Designing a Minibinder for a Restriction Endonuclease

The binder covers a mostly helical surface, rich in arginine and lysine, on a restriction endonuclease from Enterobacterales. Every structure and every effect on binding here is a computational judgment of a modelled interface, not a measurement.

The target, possibly one domain of the enzyme: RRHQRYRATAARVLGRLKTLPGDAHRLKYLRKINPYVFEELLLLALTQQGMTVIHNCCYSGDGGLDGQVVINGERWLIQAKRYGRTIRPAHIDAFGELLRREGCRGFFIHTGRTGPVSRARLTLWPDIELVSGQRLLKLLNGTLLTDELTRGERR

The 66-residue starting binder: EKIMGYSREDMRAWIIEATKDVDDDDLDDDKVAEKFFKDNGVEDNEDSDELFEALLDVFVEIFILN

Modelled complex:
Amino acid sequence: RRHQRYRATAARVLGRLKTLPGDAHRLKYLRKINPYVFEELLLLALTQQGMTVIHNCCYSGDGGLDGQVVINGERWLIQAKRYGRTIRPAHIDAFGELLRREGCRGFFIHTGRTGPVSRARLTLWPDIELVSGQRLLKLLNGTLLTDELTRGERR
Amino acid sequence: EKIMGYSREDMRAWIIEATKDVDDDDLDDDKVAEKFFKDNGVEDNEDSDELFEALLDVFVEIFILN
């Protein structure tokens, strides 16, 4: 029952984001929704964009993984973190190590503020594509991946 | 209008009181609605889904739009 509610709420959140007056409102709201709803929201948005999404992909010993997406035949791991505040640098390091072990790239997606410590940590982990702020909103509305990762392949 | 006997004004007043000591950065819309159910004896089932969603909408009005 709670999973059904999270999926239903995620669909309503996607709809409500379109009706909020501006991007600042959208980001503020995303910081206050249930963390599991945020995870479902991302996977739902990617599915609606026609991406192949694999749910509930977890690796033992290293923490949870929210899913995977295939873009242009390449597998990307996804980790989504709903934050009300500045993200924790340790989460960046943990995801980077996972990507290194798996030999693939990944999206670290969050609602918070990245902060200078985490920004510095990202230079150690070039396989992490960090998505937050305006880029998070573009990911949710379907314009990030078509503009930044598939440019040059359009028409 | 009322959902399960609660008007939007009822929900708004309850949410404001229930969150008065919660840091803005710690607010979570789902937890607020769950606490409403627990504190008011509302059973969480398909019949109460409309109320749950209404509480989330009131949360947005209070904390996101204002």
């Amino acid at each position: 029952r709670r999973h059904q509610r999270y999926r239903a709420t995620a669909a309503r959140v996607l709809g409500r984001l379109k009706t909020l007056p501006g991007d600042a409102h959208r980001l503020k709201y995303l910081r206050k929704i249930n963390p599991y709803v945020f995870e479902e929201l991302l996977l739902l948005a990617l599915t609606q964009q026609g991406m192949t999404v694999i749910h509930n992909c977890c690796y033992s010993g290293d923490g949870g993984l929210d899913g995977q997406v295939v873009i242009n035949g390449e597998r990307w791991l996804i980790q989504a973190k709903r934050y009300g505040r500045t993200i924790r640098p340790a989460h960046i390091d943990a995801f980077g190590e996972l990507l290194r072990r798996e030999g693939c790239r990944g999206f670290f997606i969050h609602t918070g503020r990245t902060g200078p410590v985490s920004r510095a940590r990202l230079t150690l982990w070039p396989d992490i594509e960090l998505v937050s702020g305006q880029r998070l909103l573009k990911l949710l509305n379907g314009t990030l991946l078509t503009d930044e990762l598939t440019r040059g392949e359009r028409r | 209008e009322k959902i399960m006997g609660y008007s939007r004004e009822d929900m708004r007043a309850w949410i404001i009181e229930a969150t008065k000591d919660v840091d803005d950065d710690d607010l979570d819309d789902d937890k607020v609605a769950e606490k409403f159910f627990k504190d008011n004896g509302v059973e969480d089932n398909e019949d109460s889904d409309e109320l749950f969603e209404a509480l989330l909408d009131v949360f947005v009005e209070i904390f996101i739009l204002n």

All changes are in the binder. Each design is made from, and compared with, the best so far, called the incumbent.

Q: Binder Asp30 hydrogen-bonds to target Asn34, and Asp49 forms a salt bridge with target Arg5. With asparagine in place of Asp30 and arginine in place of Asp49, would the binder lose grip?

A: No, its predicted grip stays about the same, and the incumbent stands. Asn30 touches target Asn34 without the hydrogen bond, and Arg49 sits near the like-charged target Arg12. Neither lost bond seems essential.

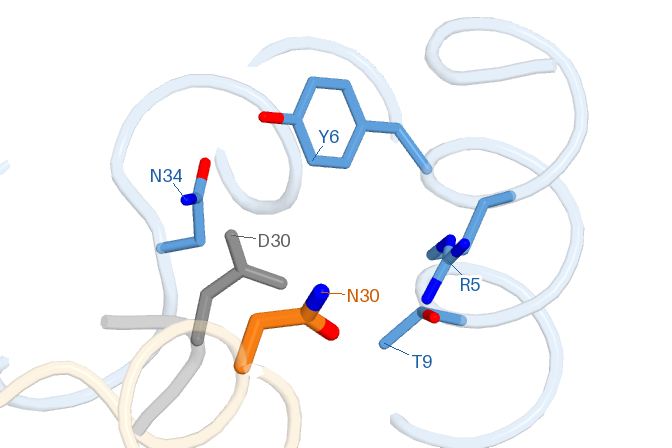
Asparagine (orange) in place of Asp30 (gray), with target Arg5, Tyr6, Thr9 and Asn34 in blue. Here and below, any dashes link polar atoms that lie close in one sampled model; a bond that most other predictions lack is treated as absent in the text.

Q: Binder Asp28 pairs with target Arg82, while Glu46 has no steady contact. True or false: with asparagine in place of Asp28 and phenylalanine in place of Glu46, the binder binds less well.

A: False; it is predicted to bind better, and both changes are kept. Asn28, in a loop, hydrogen-bonds to the backbone of target Lys32 and Ile33, and Phe46 rests against target Arg1. Either could explain the gain.

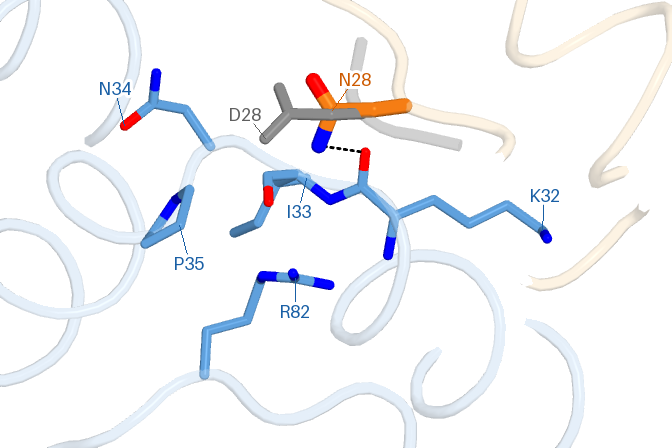
Asparagine in place of Asp28, with target Lys32, Ile33, Asn34 and Arg82.

Q: Binder Asp25 grazes target Arg85, Asn28 bonds to the target backbone, Asn45 brushes target Arg1 and Arg5, and Ile64 nestles among target Leu20, His25, Lys28, Tyr29 and Lys32. Had the binder carried tyrosine in place of Asp25 and Asn45, leucine in place of Asn28 and valine in place of Ile64, would it hold more firmly?

A: No, far less firmly by prediction, and it cannot be placed reliably. Leucine lacks asparagine's bonding amide and valine fills less space than isoleucine; either may matter.

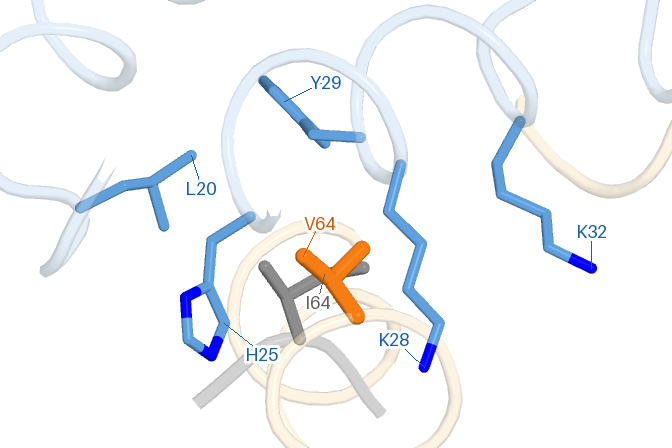
Valine in place of Ile64, with target Leu20, His25, Lys28, Tyr29 and Lys32.

Q: Binder Glu34, in the second helix, has no steady contact in the incumbent. What happens to affinity with tyrosine in place of Glu34?

A: Predicted affinity falls sharply, and the binder's position becomes uncertain. The contacts do not explain this.

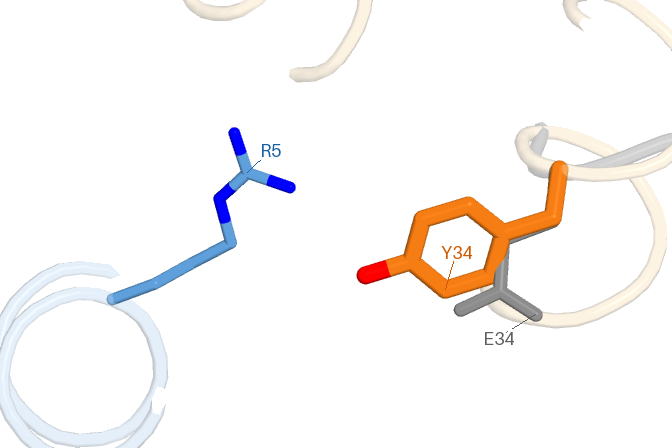
Tyrosine in place of Glu34, laid onto the earlier pose, with target Arg5.

Q: Binder Asp24 and Asp44 pair with target Lys32 and Arg5 respectively, Phe63 makes a backbone hydrogen bond to target Lys28, and Leu65 lies against target Leu20 and Pro21. Does having alanine in place of Asp24, glutamate in place of Asp44, asparagine in place of Phe63 and tyrosine in place of Leu65 impair binding?

A: Yes, predicted binding is badly impaired, with no dependable placement. Losing a salt bridge or reshaping the binder's hydrophobic end could be responsible.

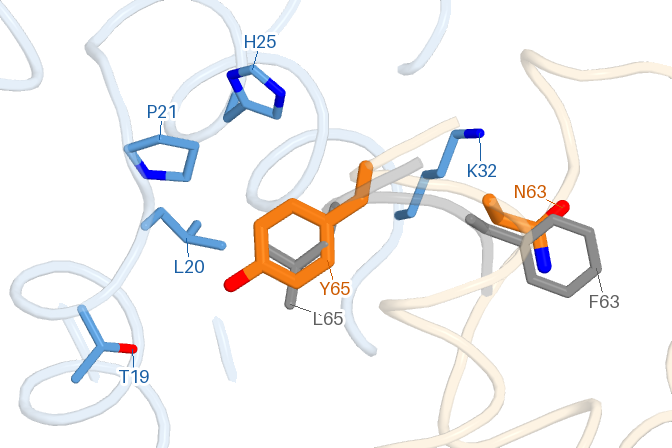
Tyrosine in place of Leu65 and asparagine in place of Phe63, with target Leu20, Pro21 and Lys32.

Q: Binder Asp24 pairs with target Lys32 and Glu53 with target Arg12; Asn45 brushes target Arg1 and Arg5, and Leu56 grazes target Thr9 and Arg16. With leucine in place of Asp24, aspartate in place of Asn45, lysine in place of Glu53 and isoleucine in place of Leu56, would the binder lose grip?

A: Yes, its modelled grip loosens greatly. The binder shifts, both salt bridges vanish, and Lys53 finds no steady partner, perhaps repelled by the target's arginines.

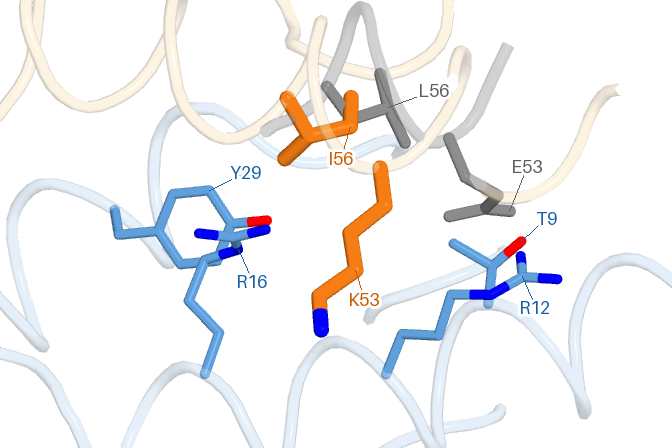
Lysine in place of Glu53 and isoleucine in place of Leu56, with target Thr9, Arg12, Arg16 and Tyr29.

Q: Binder Asp49, in the third helix, pairs with target Arg1 and Arg5. True or false: with threonine in place of Asp49, the binder binds less well.

A: False; it is predicted to bind about as well, and the incumbent stays. Thr49 makes no lasting contact, so these salt bridges appear dispensable.

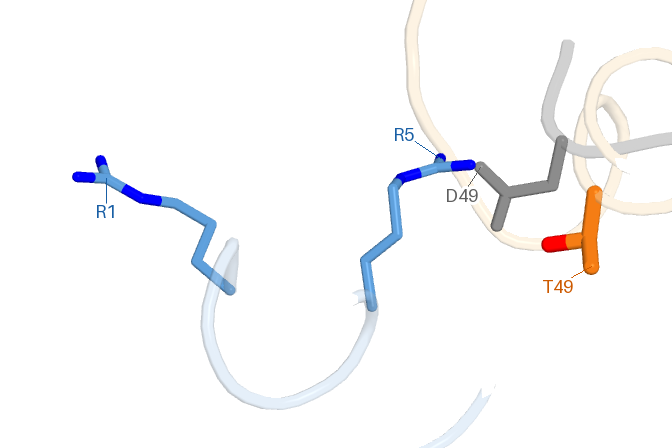
Threonine in place of Asp49, with target Arg1 and Arg5.

Q: Binder Leu27 skims target Lys32, and Asp57 pairs with target Arg16. Had the binder carried methionine in place of both Leu27 and Asp57, would it hold more firmly?

A: No, it is expected to hold less firmly. Met27 still skims target Lys32, and Met57 leans on target Arg16 without balancing its charge. That may be the cost, along with binder Asn28 losing its bond to target Ile33.

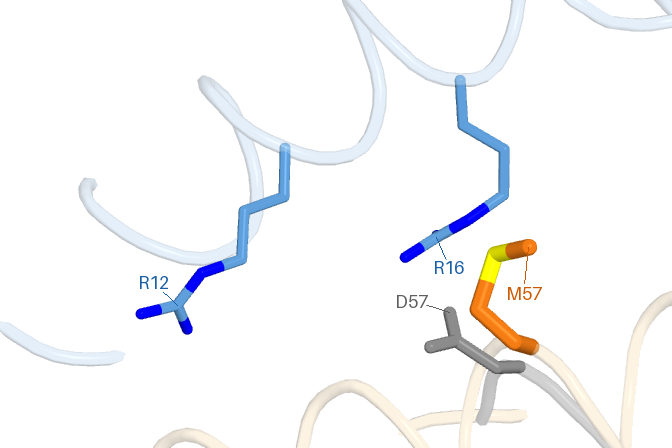
Methionine in place of Asp57, with target Arg12 and Arg16.

Q: Binder Phe46 touches target Arg1, Phe59 meets target Lys32, Val60 meets target Arg16 and Tyr29, and Ile64 fills the patch around target Tyr29. What happens to affinity with glutamate in place of Phe46 and Val60, glutamine in place of Phe59 and tyrosine in place of Ile64?

A: Computed affinity plunges, and no trustworthy arrangement emerges. Even this positively charged surface probably needs hydrophobic packing from the third helix.

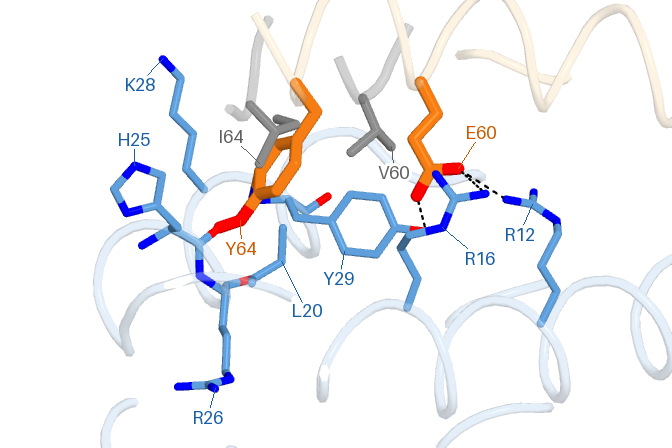
Tyrosine in place of Ile64 and glutamate in place of Val60, with target Arg16, Leu20, His25 and Tyr29.

Q: Binder Asp25 grazes target Arg85, Asp29 hydrogen-bonds to target Tyr29 and Lys32, Asp30 to target Asn34, and Phe63 to target Lys28. Does having glycine in place of Asp25, glutamate in place of Asp29, asparagine in place of Asp30 and arginine in place of Phe63 impair binding?

A: Yes, predicted binding suffers severely, leaving the pose in doubt. Asn30 is tolerated in an earlier design, so suspicion falls more on the other changes.

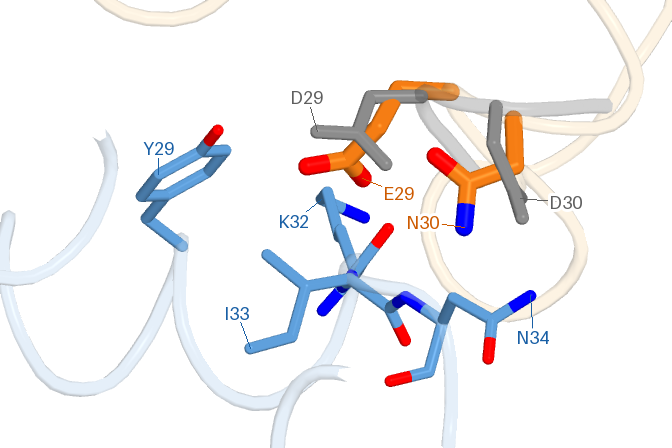
Glutamate in place of Asp29 and asparagine in place of Asp30, laid onto the earlier pose, with target Tyr29, Lys32, Ile33 and Asn34.

Q: Binder Glu53, in the third helix, lies against target Arg12 in a salt bridge. With alanine in place of Glu53, would the binder lose grip?

A: No, its predicted grip tightens, and this design becomes the incumbent. Ala53 still touches target Arg12. A small, helix-favoring side chain may be worth more here than a flexible charged one.

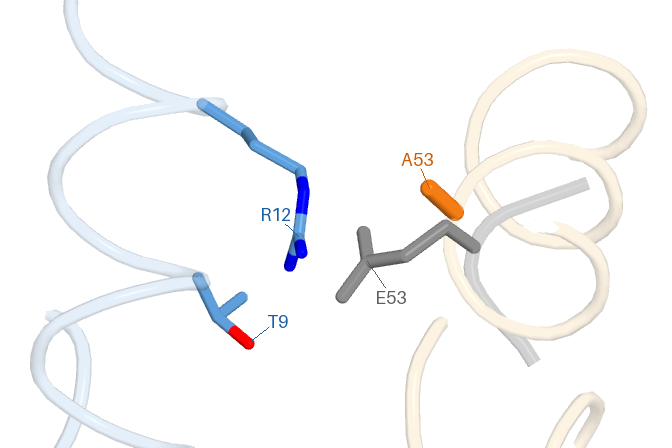
Alanine in place of Glu53, with target Thr9 and Arg12.

Q: Binder Asp24 pairs with target Lys32, Asp30 bonds to target Asn34, Leu56 grazes target Thr9 and Arg16, and Val60 meets target Arg16 and Tyr29. True or false: with alanine in place of Asp24, asparagine in place of Asp30 and Leu56, and threonine in place of Val60, the binder binds less well.

A: True; it is predicted to bind far less well, with no settled position. A more polar third helix or the lost salt bridge may be the cause.

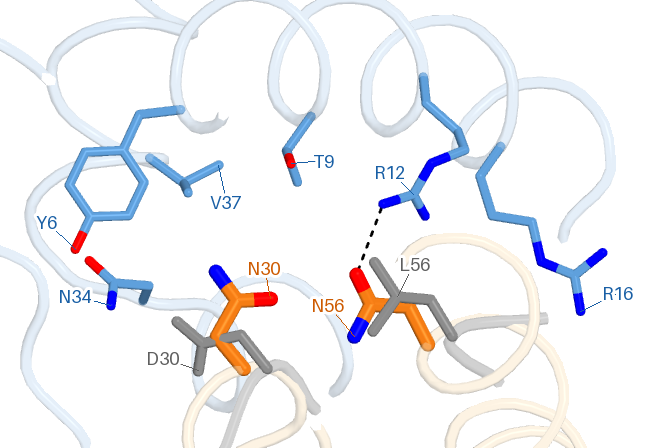
Asparagine in place of Asp30 and Leu56, with target Thr9, Arg12, Arg16 and Asn34.

Q: Binder Asp29 contacts target Tyr29, Lys32 and Ile33, and Ile64 also meets target Tyr29 and its neighbors. Had the binder carried serine in place of Asp29 and methionine in place of Ile64, would it hold more firmly?

A: No, far less firmly in the model, which cannot place it with certainty. Flexible methionine may fit worse than branched isoleucine, though the serine could also contribute.

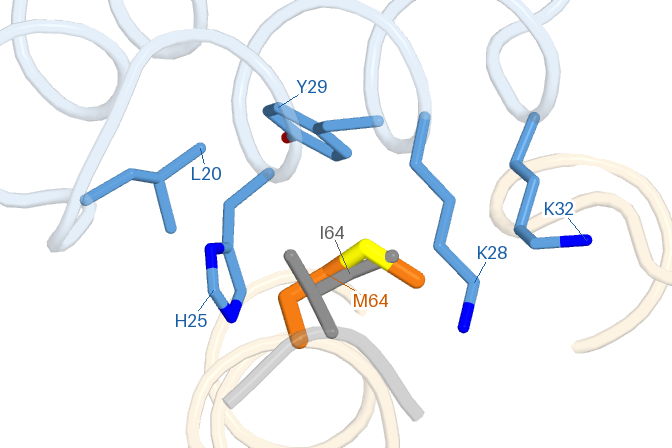
Methionine in place of Ile64, with target Leu20, His25, Lys28, Tyr29 and Lys32.

Q: Binder Asp29 contacts target Tyr29, Lys32 and Ile33, Glu34 now pairs with target Arg2, and binder Val22 and Asn66 lack steady contacts. What happens to affinity with isoleucine in place of Val22, alanine in place of Asp29, tyrosine in place of Glu34 and glutamine in place of Asn66?

A: Predicted affinity rises, and all four changes carry forward. Ala29 keeps only the backbone bond to target Lys32, Tyr34 lies against target Arg5, and binder Asp30 gains a bond to the backbone of target Asn34. Ile22 and Gln66 find no steady partners. Since Tyr34 alone fares far worse earlier, its effect probably depends on the surrounding sequence.

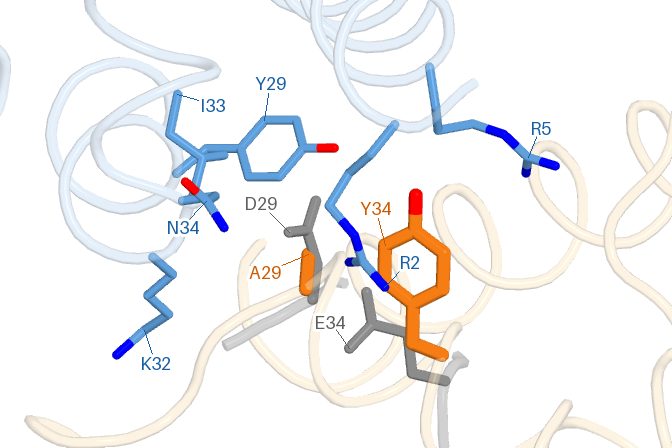
Alanine in place of Asp29 and tyrosine in place of Glu34, with target Arg2, Arg5, Tyr29, Lys32 and Asn34.

Q: Binder Phe59 rests against target Lys32. Does leucine in place of Phe59 impair binding?

A: Yes, predicted binding is greatly impaired. Leu59 makes no steady contact, and binder Asp30 loses its bond to the target backbone, despite new contacts elsewhere. The larger ring seems necessary to reach the lysine's hydrocarbon stem.

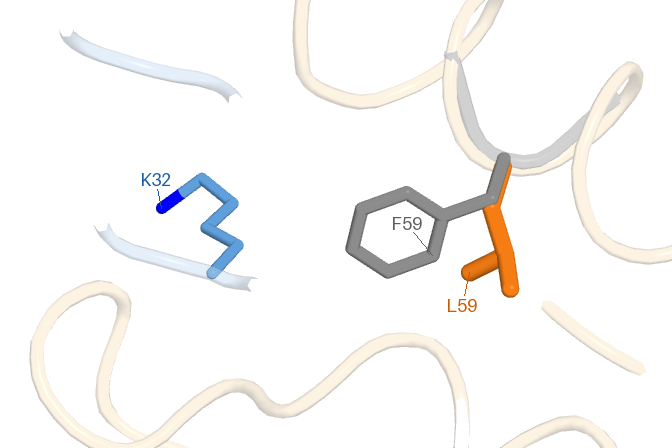
Leucine in place of Phe59, with target Lys32.

Q: Binder Ser7, in a loop, has no steady target contact. With threonine in place of Ser7, would the binder lose grip?

A: No, its computed grip stays about the same, as suits a mild change away from the interface. The incumbent remains.

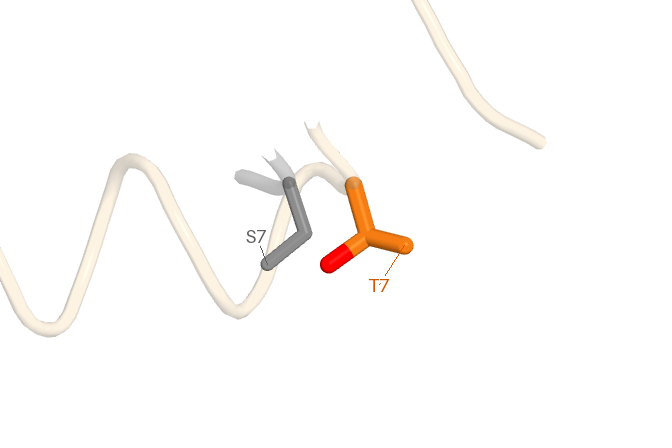
Threonine in place of Ser7, with no target residue near enough to draw.

Q: Binder Asp25, also in a loop, now has no steady partner. True or false: with serine in place of Asp25, the binder binds less well.

A: False; predicted binding is about equal, and the incumbent is retained. Ser25 only brushes target Lys32, suggesting that charge here matters little.

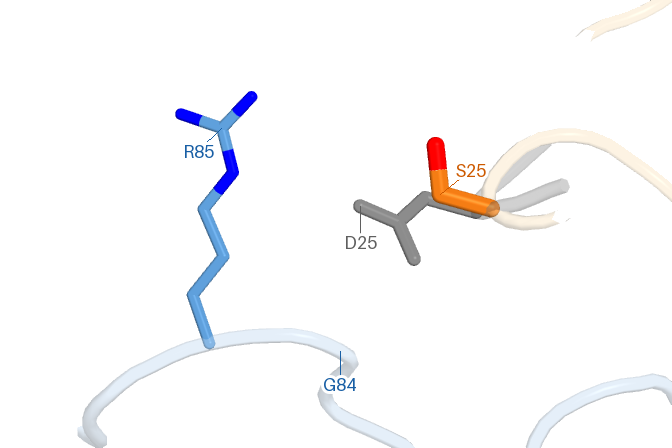
Serine in place of Asp25, with target Gly84 and Arg85.

Q: Binder Val60 sits against target Tyr29. Had the binder carried phenylalanine in place of Val60, would it hold more firmly?

A: No, far less firmly by prediction. Phe60 reaches target Arg16, Leu20 and Tyr29, but binder Ala53 loses target Arg12, binder Ile64 loses target His25, and binder Asp30 loses its bond to the target backbone. The bulky ring probably wedges other contacts apart.

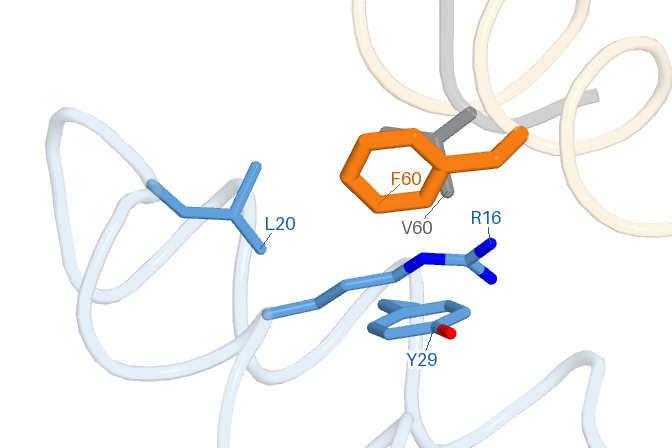
Phenylalanine in place of Val60, with target Arg16, Leu20 and Tyr29.

The best design overall carries Ile22, Asn28, Ala29, Tyr34, Phe46, Ala53 and Gln66. It is predicted to bind far better than the start, with a confidently modelled interface.

Its sequence: EKIMGYSREDMRAWIIEATKDIDDDDLNADKVAYKFFKDNGVEDNFDSDELFAALLDVFVEIFILQ

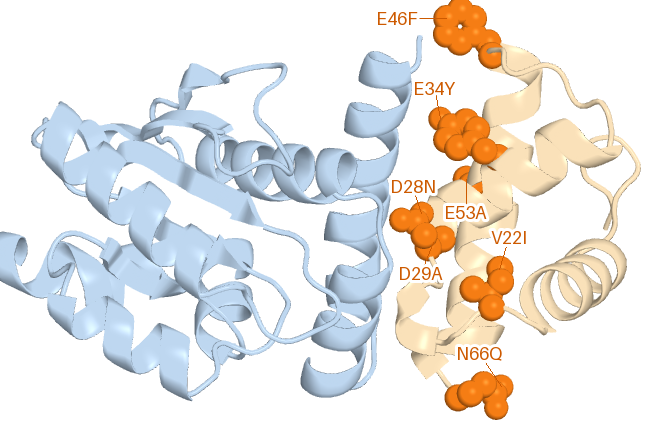
The final complex, with the target pale blue, the binder pale orange and side chains that differ from the start as orange spheres.

The predictions favor closely sized hydrophobic side chains on the binder's third helix: aromatic Phe59 against target Lys32, compact Val60 against target Tyr29, and small Ala53 against target Arg12. Branched Ile64 in the patch around target Tyr29 and Leu65 on target Pro21 also look important, though neither is changed alone.

They also favor polar contacts along target Lys32 to Asn34, made by the binder's acidic Asp24 and Asp30, the amide of Asn28 and the backbone of Ala29. Around target Arg5 sit the binder's aromatic Tyr34 and Phe52 and acidic Asp44 and Asp49, although the tyrosine depends on context and Asp49 is replaceable.

They argue against shrinking Phe59 or enlarging Val60 and, less certainly, against making the hydrophobic face polar, putting lysine at binder position 53, or removing the acids at 24 and 57. On this positively charged target, predicted binding appears to depend more on fit than on keeping every salt bridge.